# Mutating a nanobody against an anti-anti-sigma factor

An arginine sits on a loop of our target, right beside an aspartate, so a binder approaching here meets opposite charges side by side. The target is an anti-anti-sigma factor from Gammaproteobacteria, or possibly one domain of it, and the binder is a 124-residue nanobody. Every structure and every effect on binding here is computed, not measured.

Target sequence: MNSGKILAAEYDRIPVLKLVGDVRVLMSSTIDNYFHTLYSRAILDAMIVDLSETRGIDSTALGLLAKMAIQLRNRFNVKPSIISTNPDITKILKGMSFDIIFDIVEEPFAEEAEFGELNPISEPDEAIKKKVIVAHQALMTLSEENKLEFQDLVSALKNN

Starting nanobody: QVQLVESGGGLVQPGGSLRLSCAASGFLLRYFNMGWFRQDPGKEREFVAALIRVDDSTAYADSVKGRFTISRDNAKNTLYLQMNNPKPEDTAVYYCARFHAQGDPGDEESYEYWGQGTQVTVSS

The two are predicted to dock like this:
Amino acid sequence: MNSGKILAAEYDRIPVLKLVGDVRVLMSSTIDNYFHTLYSRAILDAMIVDLSETRGIDSTALGLLAKMAIQLRNRFNVKPSIISTNPDITKILKGMSFDIIFDIVEEPFAEEAEFGELNPISEPDEAIKKKVIVAHQALMTLSEENKLEFQDLVSALKNN
Amino acid sequence: QVQLVESGGGLVQPGGSLRLSCAASGFLLRYFNMGWFRQDPGKEREFVAALIRVDDSTAYADSVKGRFTISRDNAKNTLYLQMNNPKPEDTAVYYCARFHAQGDPGDEESYEYWGQGTQVTVSS
């Protein structure tokens, strides 16, 4: 399996985040830091997350995407788009109610953009644990099914 | 290069129908809010309709509500304005435009790219 990559670009002033390969908790600090840069913008008309080259994505990464979508709605009244051309990934997204917070696009992004790889960010284990908790809490807000799925995990992480 | 090209204008009788098209190139229409404006000679452009990309929610000028419908076909990268029951006062050059900012969709200053327009004439 390929290690994951986190690529970013601007498409006509729209930020595009592309996640390649297996997206795991070790990438969470880099992803979350990138999302923080979006919140500092004066104007944000749209946001695109491109999962067309994503082979696997864990629930922490999904939770960070959910947290970002909630923040963009609150700060800018923007619903971001998520590109998912792999039916297995699309099924995971819809199963977690991502269609409520994202416009799910099942066609590839057909525009050229100049992607650059984000610099990895390393954080202590305790900071990563907090991100895992917050990510799963965000997932839990999307549906009762998500709440039931993740509540025991969140409780276990908070008690250790 | 961003381009917007309107078509489908022409002469229509009152109570008839006409469908305007706006072919977009140089960008994917799906990811942008879009609008239709119209203009009489010597006047400011007047808002007609707007389409919000993520949920296809719409806004209309009061003068066209219930008669005109904005829509799009993402596969053809084309925006539409269906004009039902047009009236002589709907005679104008119609422009499509791409929204730039989180402003009022009725404000022409919120749009950064414009087509060259297509003439609609409603006979009296």

Numbering runs sequentially along each chain, with no antibody scheme. In the starting nanobody's first binding loop, CDR1, Tyr31 lies against target Ile48, Ser81 and Phe109, while Arg30 forms a salt bridge with target Asp103. CDR2 reaches target Lys79 and Ser81, and CDR3 faces that charged pair, target Asp12 and Arg13.

Each variant mutates the best nanobody so far, which we call the baseline, and is judged against it.

## Arg53 to Asn and Arg98 to Ile

What would you expect these mutations to do to the strength of binding? They are predicted to weaken it.

In the baseline, Arg53 of CDR2 hydrogen-bonds to target Ser81 and the Lys79 backbone, while Arg98 of CDR3 pairs with target Asp12. The variant cannot be placed reliably, so its contacts are unknown. Lost reach or lost charge may be responsible.

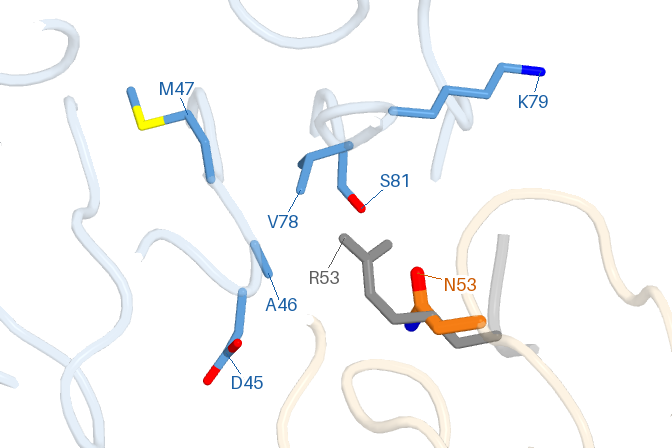
Arg53 to Asn, overlaid on the baseline pose near target Lys79 and Ser81, with the old side chain gray, the new one orange and target residues blue. Each close-up shows one of several predicted models, with close polar atoms joined by dashes; the text follows the consensus of the predictions, so the two can differ.

## Val54 to Tyr and Glu112 to Trp

Would this pair compromise the nanobody's hold on the target? Yes, the predicted hold loosens.

Val54 of CDR2 rests against target Lys79, and Glu112 of CDR3 forms a salt bridge with target Arg13. No trustworthy arrangement emerges for the variant, but tryptophan cannot supply a negative charge, and either ring might crowd its neighbours.

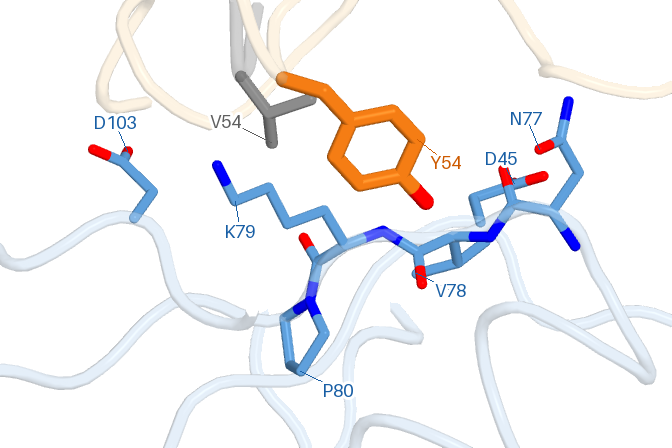
Val54 to Tyr, overlaid on the baseline pose near target Asn77, Val78 and Lys79.

## Phe32 to His and His100 to Thr

With these mutations, would the complex be more or less stable? Far more stable, by prediction.

In CDR1, Phe32 leans on target Asp12 and Ile14. Histidine keeps the isoleucine contact and hydrogen-bonds to the aspartate, plausibly suiting a spot that is part greasy and part charged. In CDR3, Thr100 gives up the old histidine's hydrogen bond to target Arg13 and just grazes target Asp45.

Elsewhere, binder Arg53 gains a salt bridge to target Asp103 and binder Val54 reaches target Arg73 and Asn77, although binder Leu28 loses its backbone bond to target Tyr11. We cannot divide the credit between the mutations, and both enter the baseline.

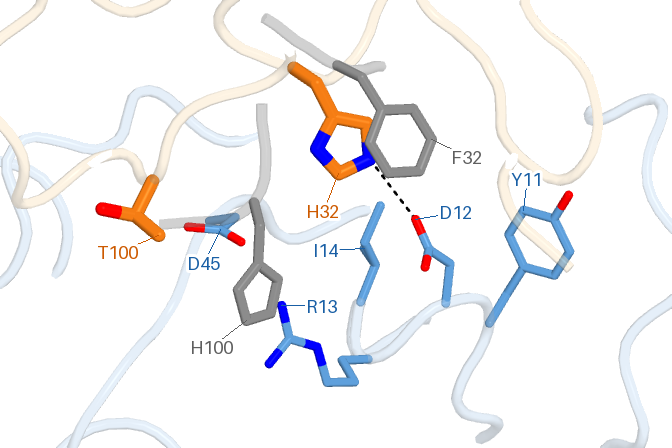
Phe32 to His and His100 to Thr, with target Asp12, Arg13, Ile14 and Asp45.

## His32 to Val and Arg53 to His

Could you tell me whether these changes are likely to hurt the interaction? Yes, they are expected to hurt it badly.

The variant's position is uncertain. Still, valine cannot reproduce the hydrogen bond from His32 to target Asp12, and a short, mostly neutral histidine seems a poor substitute for arginine opposite target Asp103.

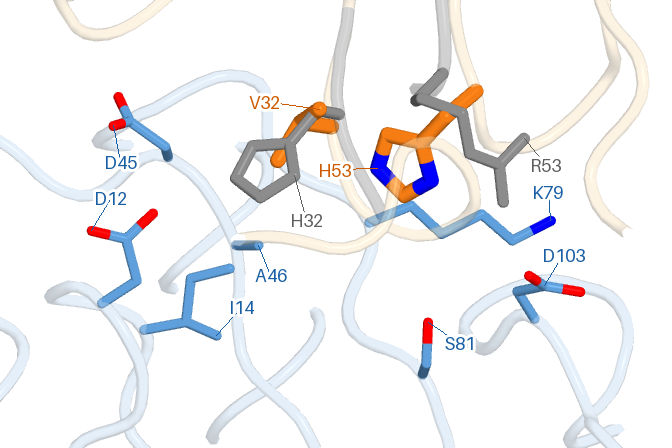
His32 to Val and Arg53 to His, with target Asp12, Ile14 and Asp103.

## Phe27 to Tyr and Arg53 to Val

How does this pair change affinity? It sharply lowers the predicted affinity.

Phe27 of CDR1 only brushes target Tyr11 and Asp12, whereas Arg53 has its salt bridge to target Asp103. Losing that bridge is the likelier cause, though we have no dependable structure to inspect.

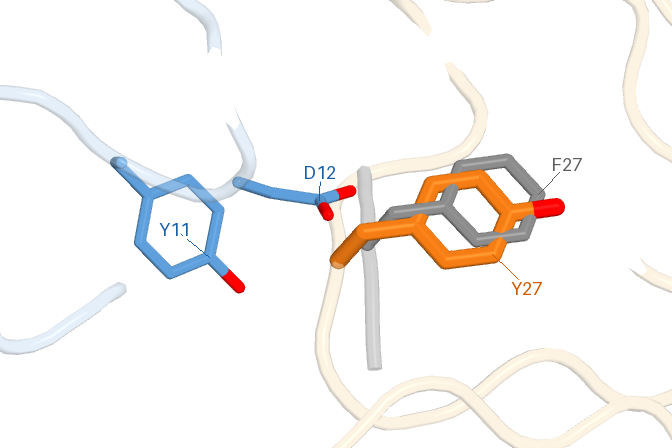
Phe27 to Tyr, beside target Tyr11 and Asp12.

## Phe27 to Tyr and Arg30 to Gly

What, if anything, should these mutations do to binding? In the model, they weaken it greatly.

Arg30 pairs with target Asp103 and lies along target Val105. Glycine has no side chain for either job and may loosen CDR1. The variant finds no convincing placement, and since Tyr27 never appears alone, it may share the blame.

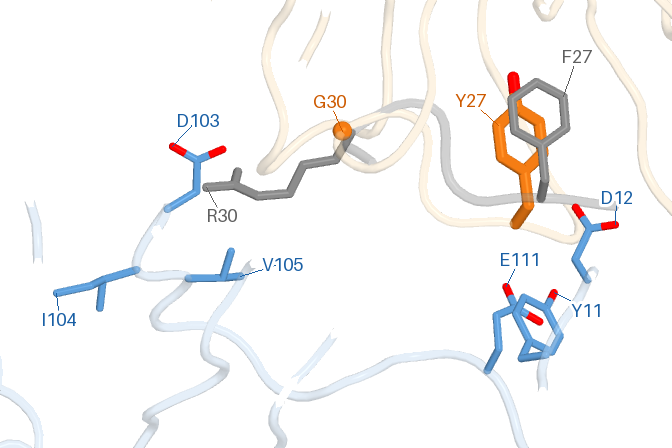
Arg30 to Gly and Phe27 to Tyr, with target Tyr11, Asp103 and Val105.

## Gly26 to Ile and Tyr31 to Ala

Would these CDR1 changes compromise the hold? Yes, severely, according to the prediction.

Gly26 hardly meets target Tyr11, but Tyr31 sits against the target's strand residues Ile48 and Ser81. The new contacts are unresolved; alanine presumably leaves much of that surface uncovered.

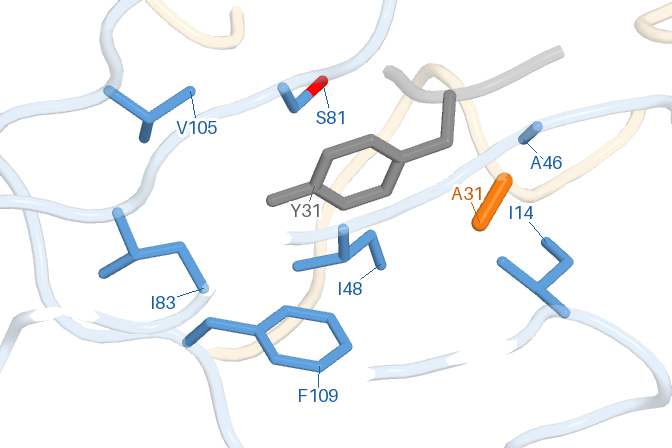
Tyr31 to Ala, with target Ile48, Ser81 and Phe109.

## Leu28 to Lys and Tyr31 to Gly

If these went in, would the complex be more or less stable? The computed complex is much less stable.

Leu28 touches target Phe109 and Glu111. Lysine might suit the glutamate, but it sacrifices hydrophobic surface just as glycine removes the ring lying on target Ile48. Without a reliable placement, this remains inference.

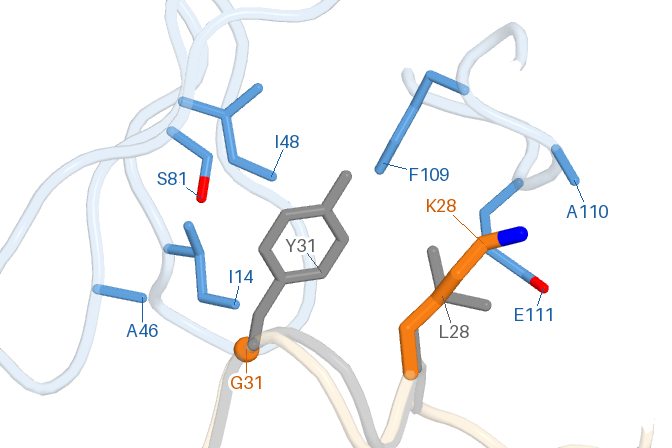
Tyr31 to Gly and Leu28 to Lys, overlaid on the baseline pose near target Ile48, Phe109 and Glu111.

## Gly26 to Val and Tyr31 to Trp

Is this pair likely to hurt the interaction? Yes, the predicted damage is large.

Valine adds bulk near target Tyr11, while tryptophan offers target Ile48 and Ser81 a larger ring system. The model settles on no clear arrangement. Perhaps this patch needs a particular shape as well as an aromatic surface.

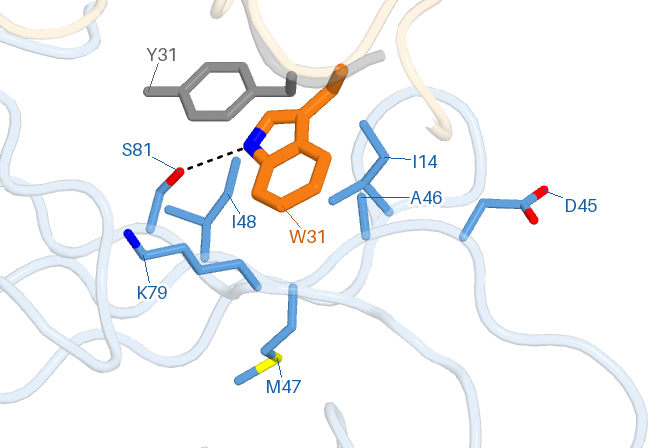
Tyr31 to Trp, with target Ile14, Ile48 and Ser81.

## Tyr31 to Met and Val54 to Tyr

How does affinity respond here? It is predicted to fall steeply.

In the baseline, Val54 nestles among target Arg73, Asn77, Val78 and Lys79, where tyrosine may not fit. Methionine is hydrophobic but lacks the flat ring and hydroxyl of Tyr31. Either could matter, and the variant's geometry is too uncertain to decide.

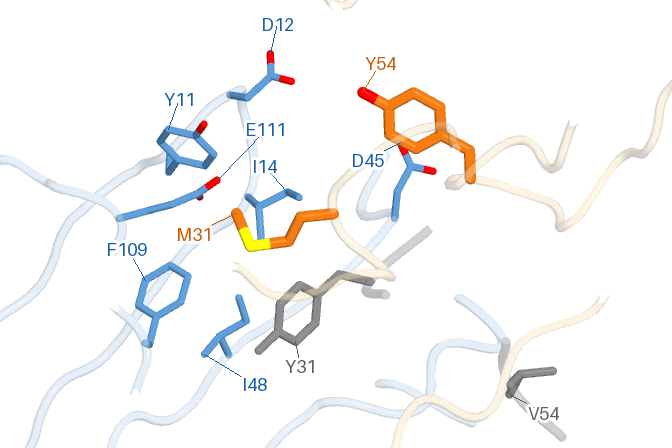
Tyr31 to Met and Val54 to Tyr, with target Ile14, Asp45, Ile48 and Phe109.

## Gln102 to Asn and Glu112 to Asp

What would you expect from shortening these CDR3 side chains by one carbon each? Predicted binding becomes far weaker.

Gln102 hydrogen-bonds to the backbone of target Leu44 and Phe76. Asparagine still touches that phenylalanine but loses the bonds. Asp112 keeps the salt bridge to target Arg13 and no longer sits near the like charge of target Asp45. The contacts therefore suggest that lost reach at binder position 102 is the problem.

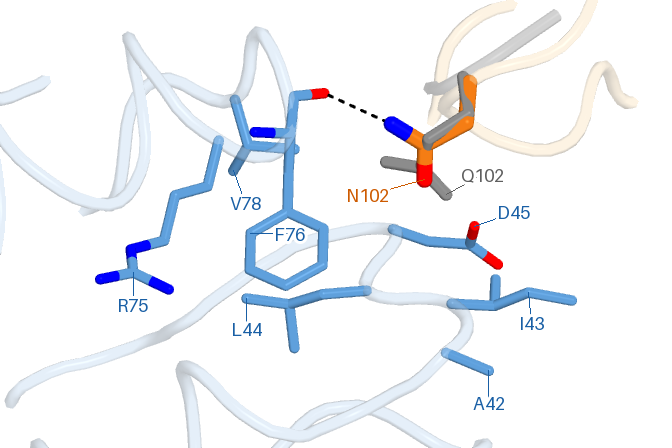
Gln102 to Asn, with target Leu44, Arg75 and Phe76.

## Tyr31 to Thr and Ala101 to Ile

Would these mutations compromise the grip? Yes, the modelled grip is much poorer.

Ala101 of CDR3 lies against target Asp45 and makes a backbone hydrogen bond with it. Isoleucine could obstruct so close an approach, while threonine probably covers less of target Ile48 than tyrosine does. No credible pose is available to check either idea.

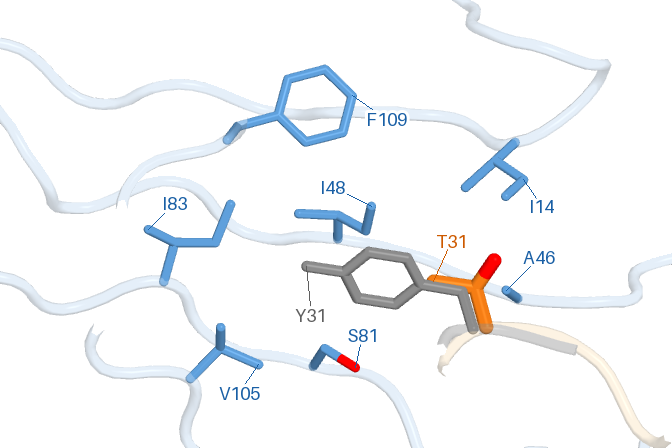
Tyr31 to Thr, overlaid on the baseline pose near target Ile48 and Ser81.

## Gly26 to Ala and Arg30 to Tyr

Is the complex more or less stable with this pair? Far less stable, the prediction says.

Alanine adds only a methyl group near target Tyr11. Tyrosine might still cover target Val105, but cannot form arginine's salt bridge with target Asp103. Lost charge is a reasonable suspect, although the new contacts cannot be read.

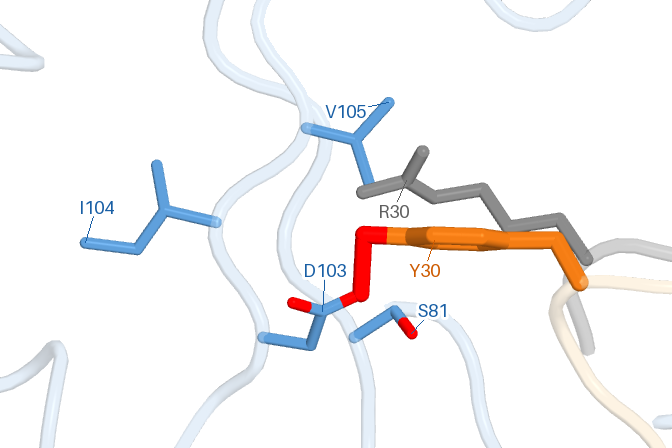
Arg30 to Tyr, with target Asp103 and Val105.

## Phe27 to Arg and Thr100 to Arg

How do two new arginines change affinity? They raise the predicted affinity.

Where Phe27 skims target Tyr11 and Asp12, Arg27 lies against target Ala110 and makes a backbone hydrogen bond with target Glu111. Arg100 meets target Asp45 more fully than threonine does. Neither forms a salt bridge, so the gain may reflect closer fit or general attraction to acidic loops.

Binder Leu28 trades target Glu111 for Asp12 and Ile14. Binder Ala101 gains a backbone bond to target Asn77 but loses its packing against target Asp45, and binder His32 loses its hydrogen bond to target Asp12. Both arginines join the baseline.

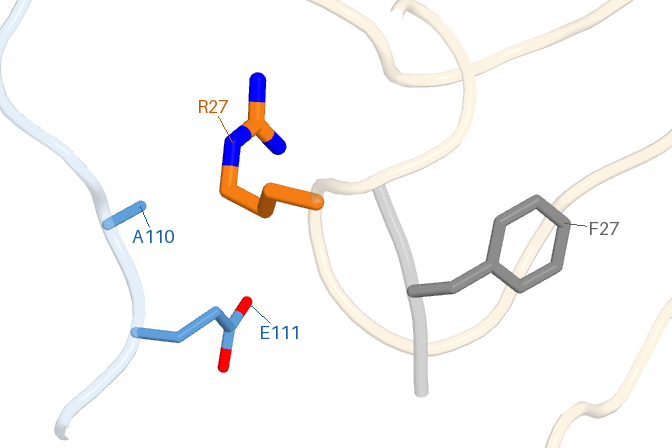
Phe27 to Arg, with the old binder overlaid on the new pose near target Ala110 and Glu111.

## Gly26 to Pro and Arg53 to Lys

Would you say these mutations hurt the interaction? No, they are predicted to help.

Gly26 scarcely reaches target Glu111, whereas proline rests against both that residue and target Tyr11, and may stiffen CDR1. Lys53 loses arginine's packing against target Asp103 but preserves the salt bridge, suggesting that charge is what counts. Binder Ala101 also settles back against target Asp45. This variant becomes the baseline.

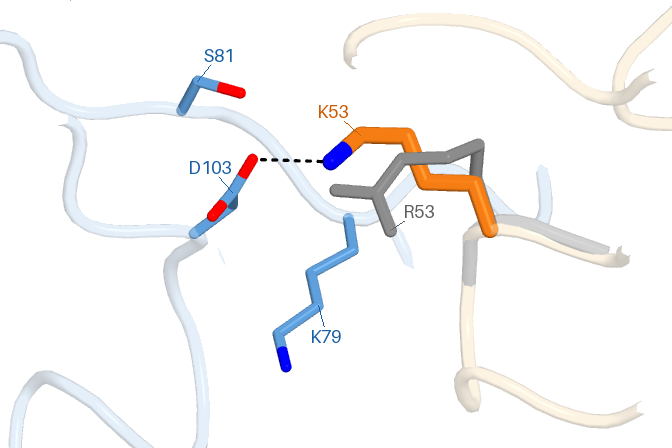
Arg53 to Lys, with target Lys79, Ser81 and Asp103.

## Asp55 to Ser and Ala101 to Asp

What should this pair do to binding strength? The calculation has it dropping a long way.

Asp55 of CDR2 makes only glancing contact with target Arg73. Ala101 sits directly against target Asp45, where another aspartate would probably be crowded and repelled. The variant has no well-defined pose to confirm this.

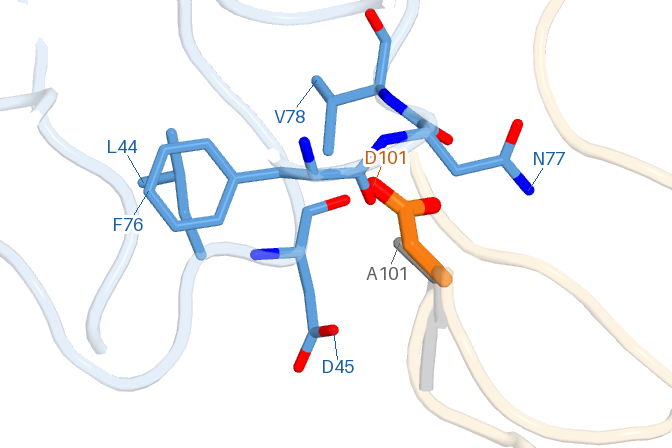
Ala101 to Asp, overlaid on the baseline pose near target Asp45 and Asn77.

## Tyr31 to Phe and Ala101 to Val

Would these changes compromise the hold? Yes, it is predicted to weaken greatly.

Phe31 retains the contacts with target Ile48 and Ser81 and adds target Phe109. Val101 keeps the backbone bond to target Asp45 but loses its packing there and its bond to target Asn77. Binder Arg100 also stops resting on that aspartate. This points toward crowding by valine, though the missing tyrosine hydroxyl could contribute.

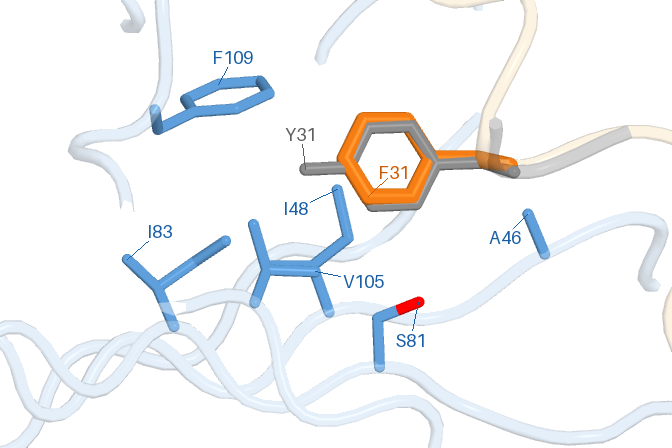
Tyr31 to Phe, with target Ile48, Ser81 and Phe109.

## Arg27 to Lys and Leu28 to Tyr

With these in place, would the complex be more or less stable? Less stable, as modelled.

Lys27 still touches target Ala110 but loses the backbone bond to target Glu111. Tyr28 keeps leucine's contacts and adds that glutamate, yet binder Pro26 parts from target Tyr11 and binder Ala101 loses its packing against target Asp45. The larger ring may shift the loops, outweighing any relief from binder Arg100 moving away from target Arg13.

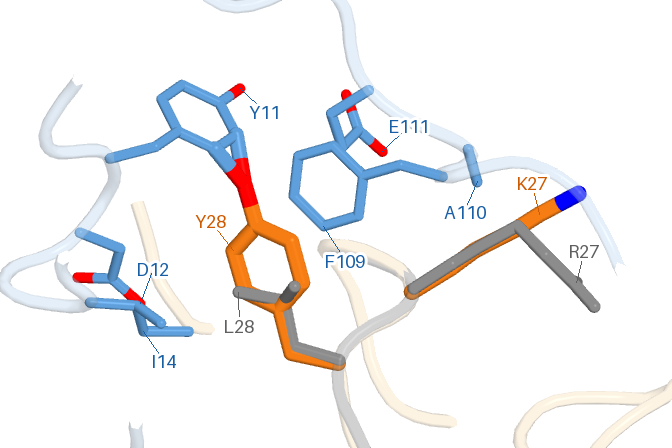
Leu28 to Tyr and Arg27 to Lys, with target Tyr11, Phe109, Ala110 and Glu111.

## The resulting design and what the target wants

The best design carries Gly26 to Pro, Phe27 to Arg, Phe32 to His, Arg53 to Lys and His100 to Arg. Its interface is confidently modelled, and its predicted binding is far better than that of the start.

Final nanobody: QVQLVESGGGLVQPGGSLRLSCAASPRLLRYHNMGWFRQDPGKEREFVAALIKVDDSTAYADSVKGRFTISRDNAKNTLYLQMNNPKPEDTAVYYCARFRAQGDPGDEESYEYWGQGTQVTVSS

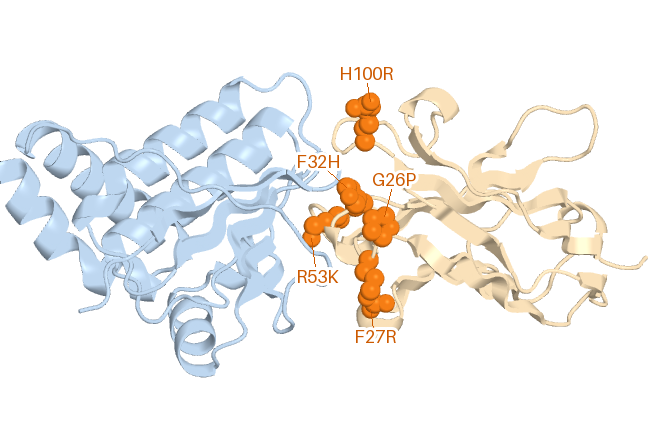
The whole final complex, with the target pale blue, the binder pale orange and side chains that differ from the start as orange spheres.

Because mutations always come in pairs here, lessons about single positions are inferences. The predictions favor long, positive side chains at binder positions 30 and 53, facing target Asp103. The best design also answers the target's adjacent charges, pairing binder Arg98 with target Asp12 and binder Glu112 with target Arg13.

In CDR1, they favor Tyr31 against target Ile48 and Ser81, Leu28 and His32 against target Ile14, and Pro26 and Arg27 beside target Glu111. In CDR2, they favor a compact Val54. In CDR3, they favor Arg100 and a small Ala101 against target Asp45, with Gln102 long enough to reach the target's backbone.

They argue against removing the charge at binder positions 30 or 53, replacing Tyr31, enlarging Val54 or Ala101, and shortening Gln102. Even conservative mutations deserve caution where hydrogen bonds to a backbone depend on exact spacing.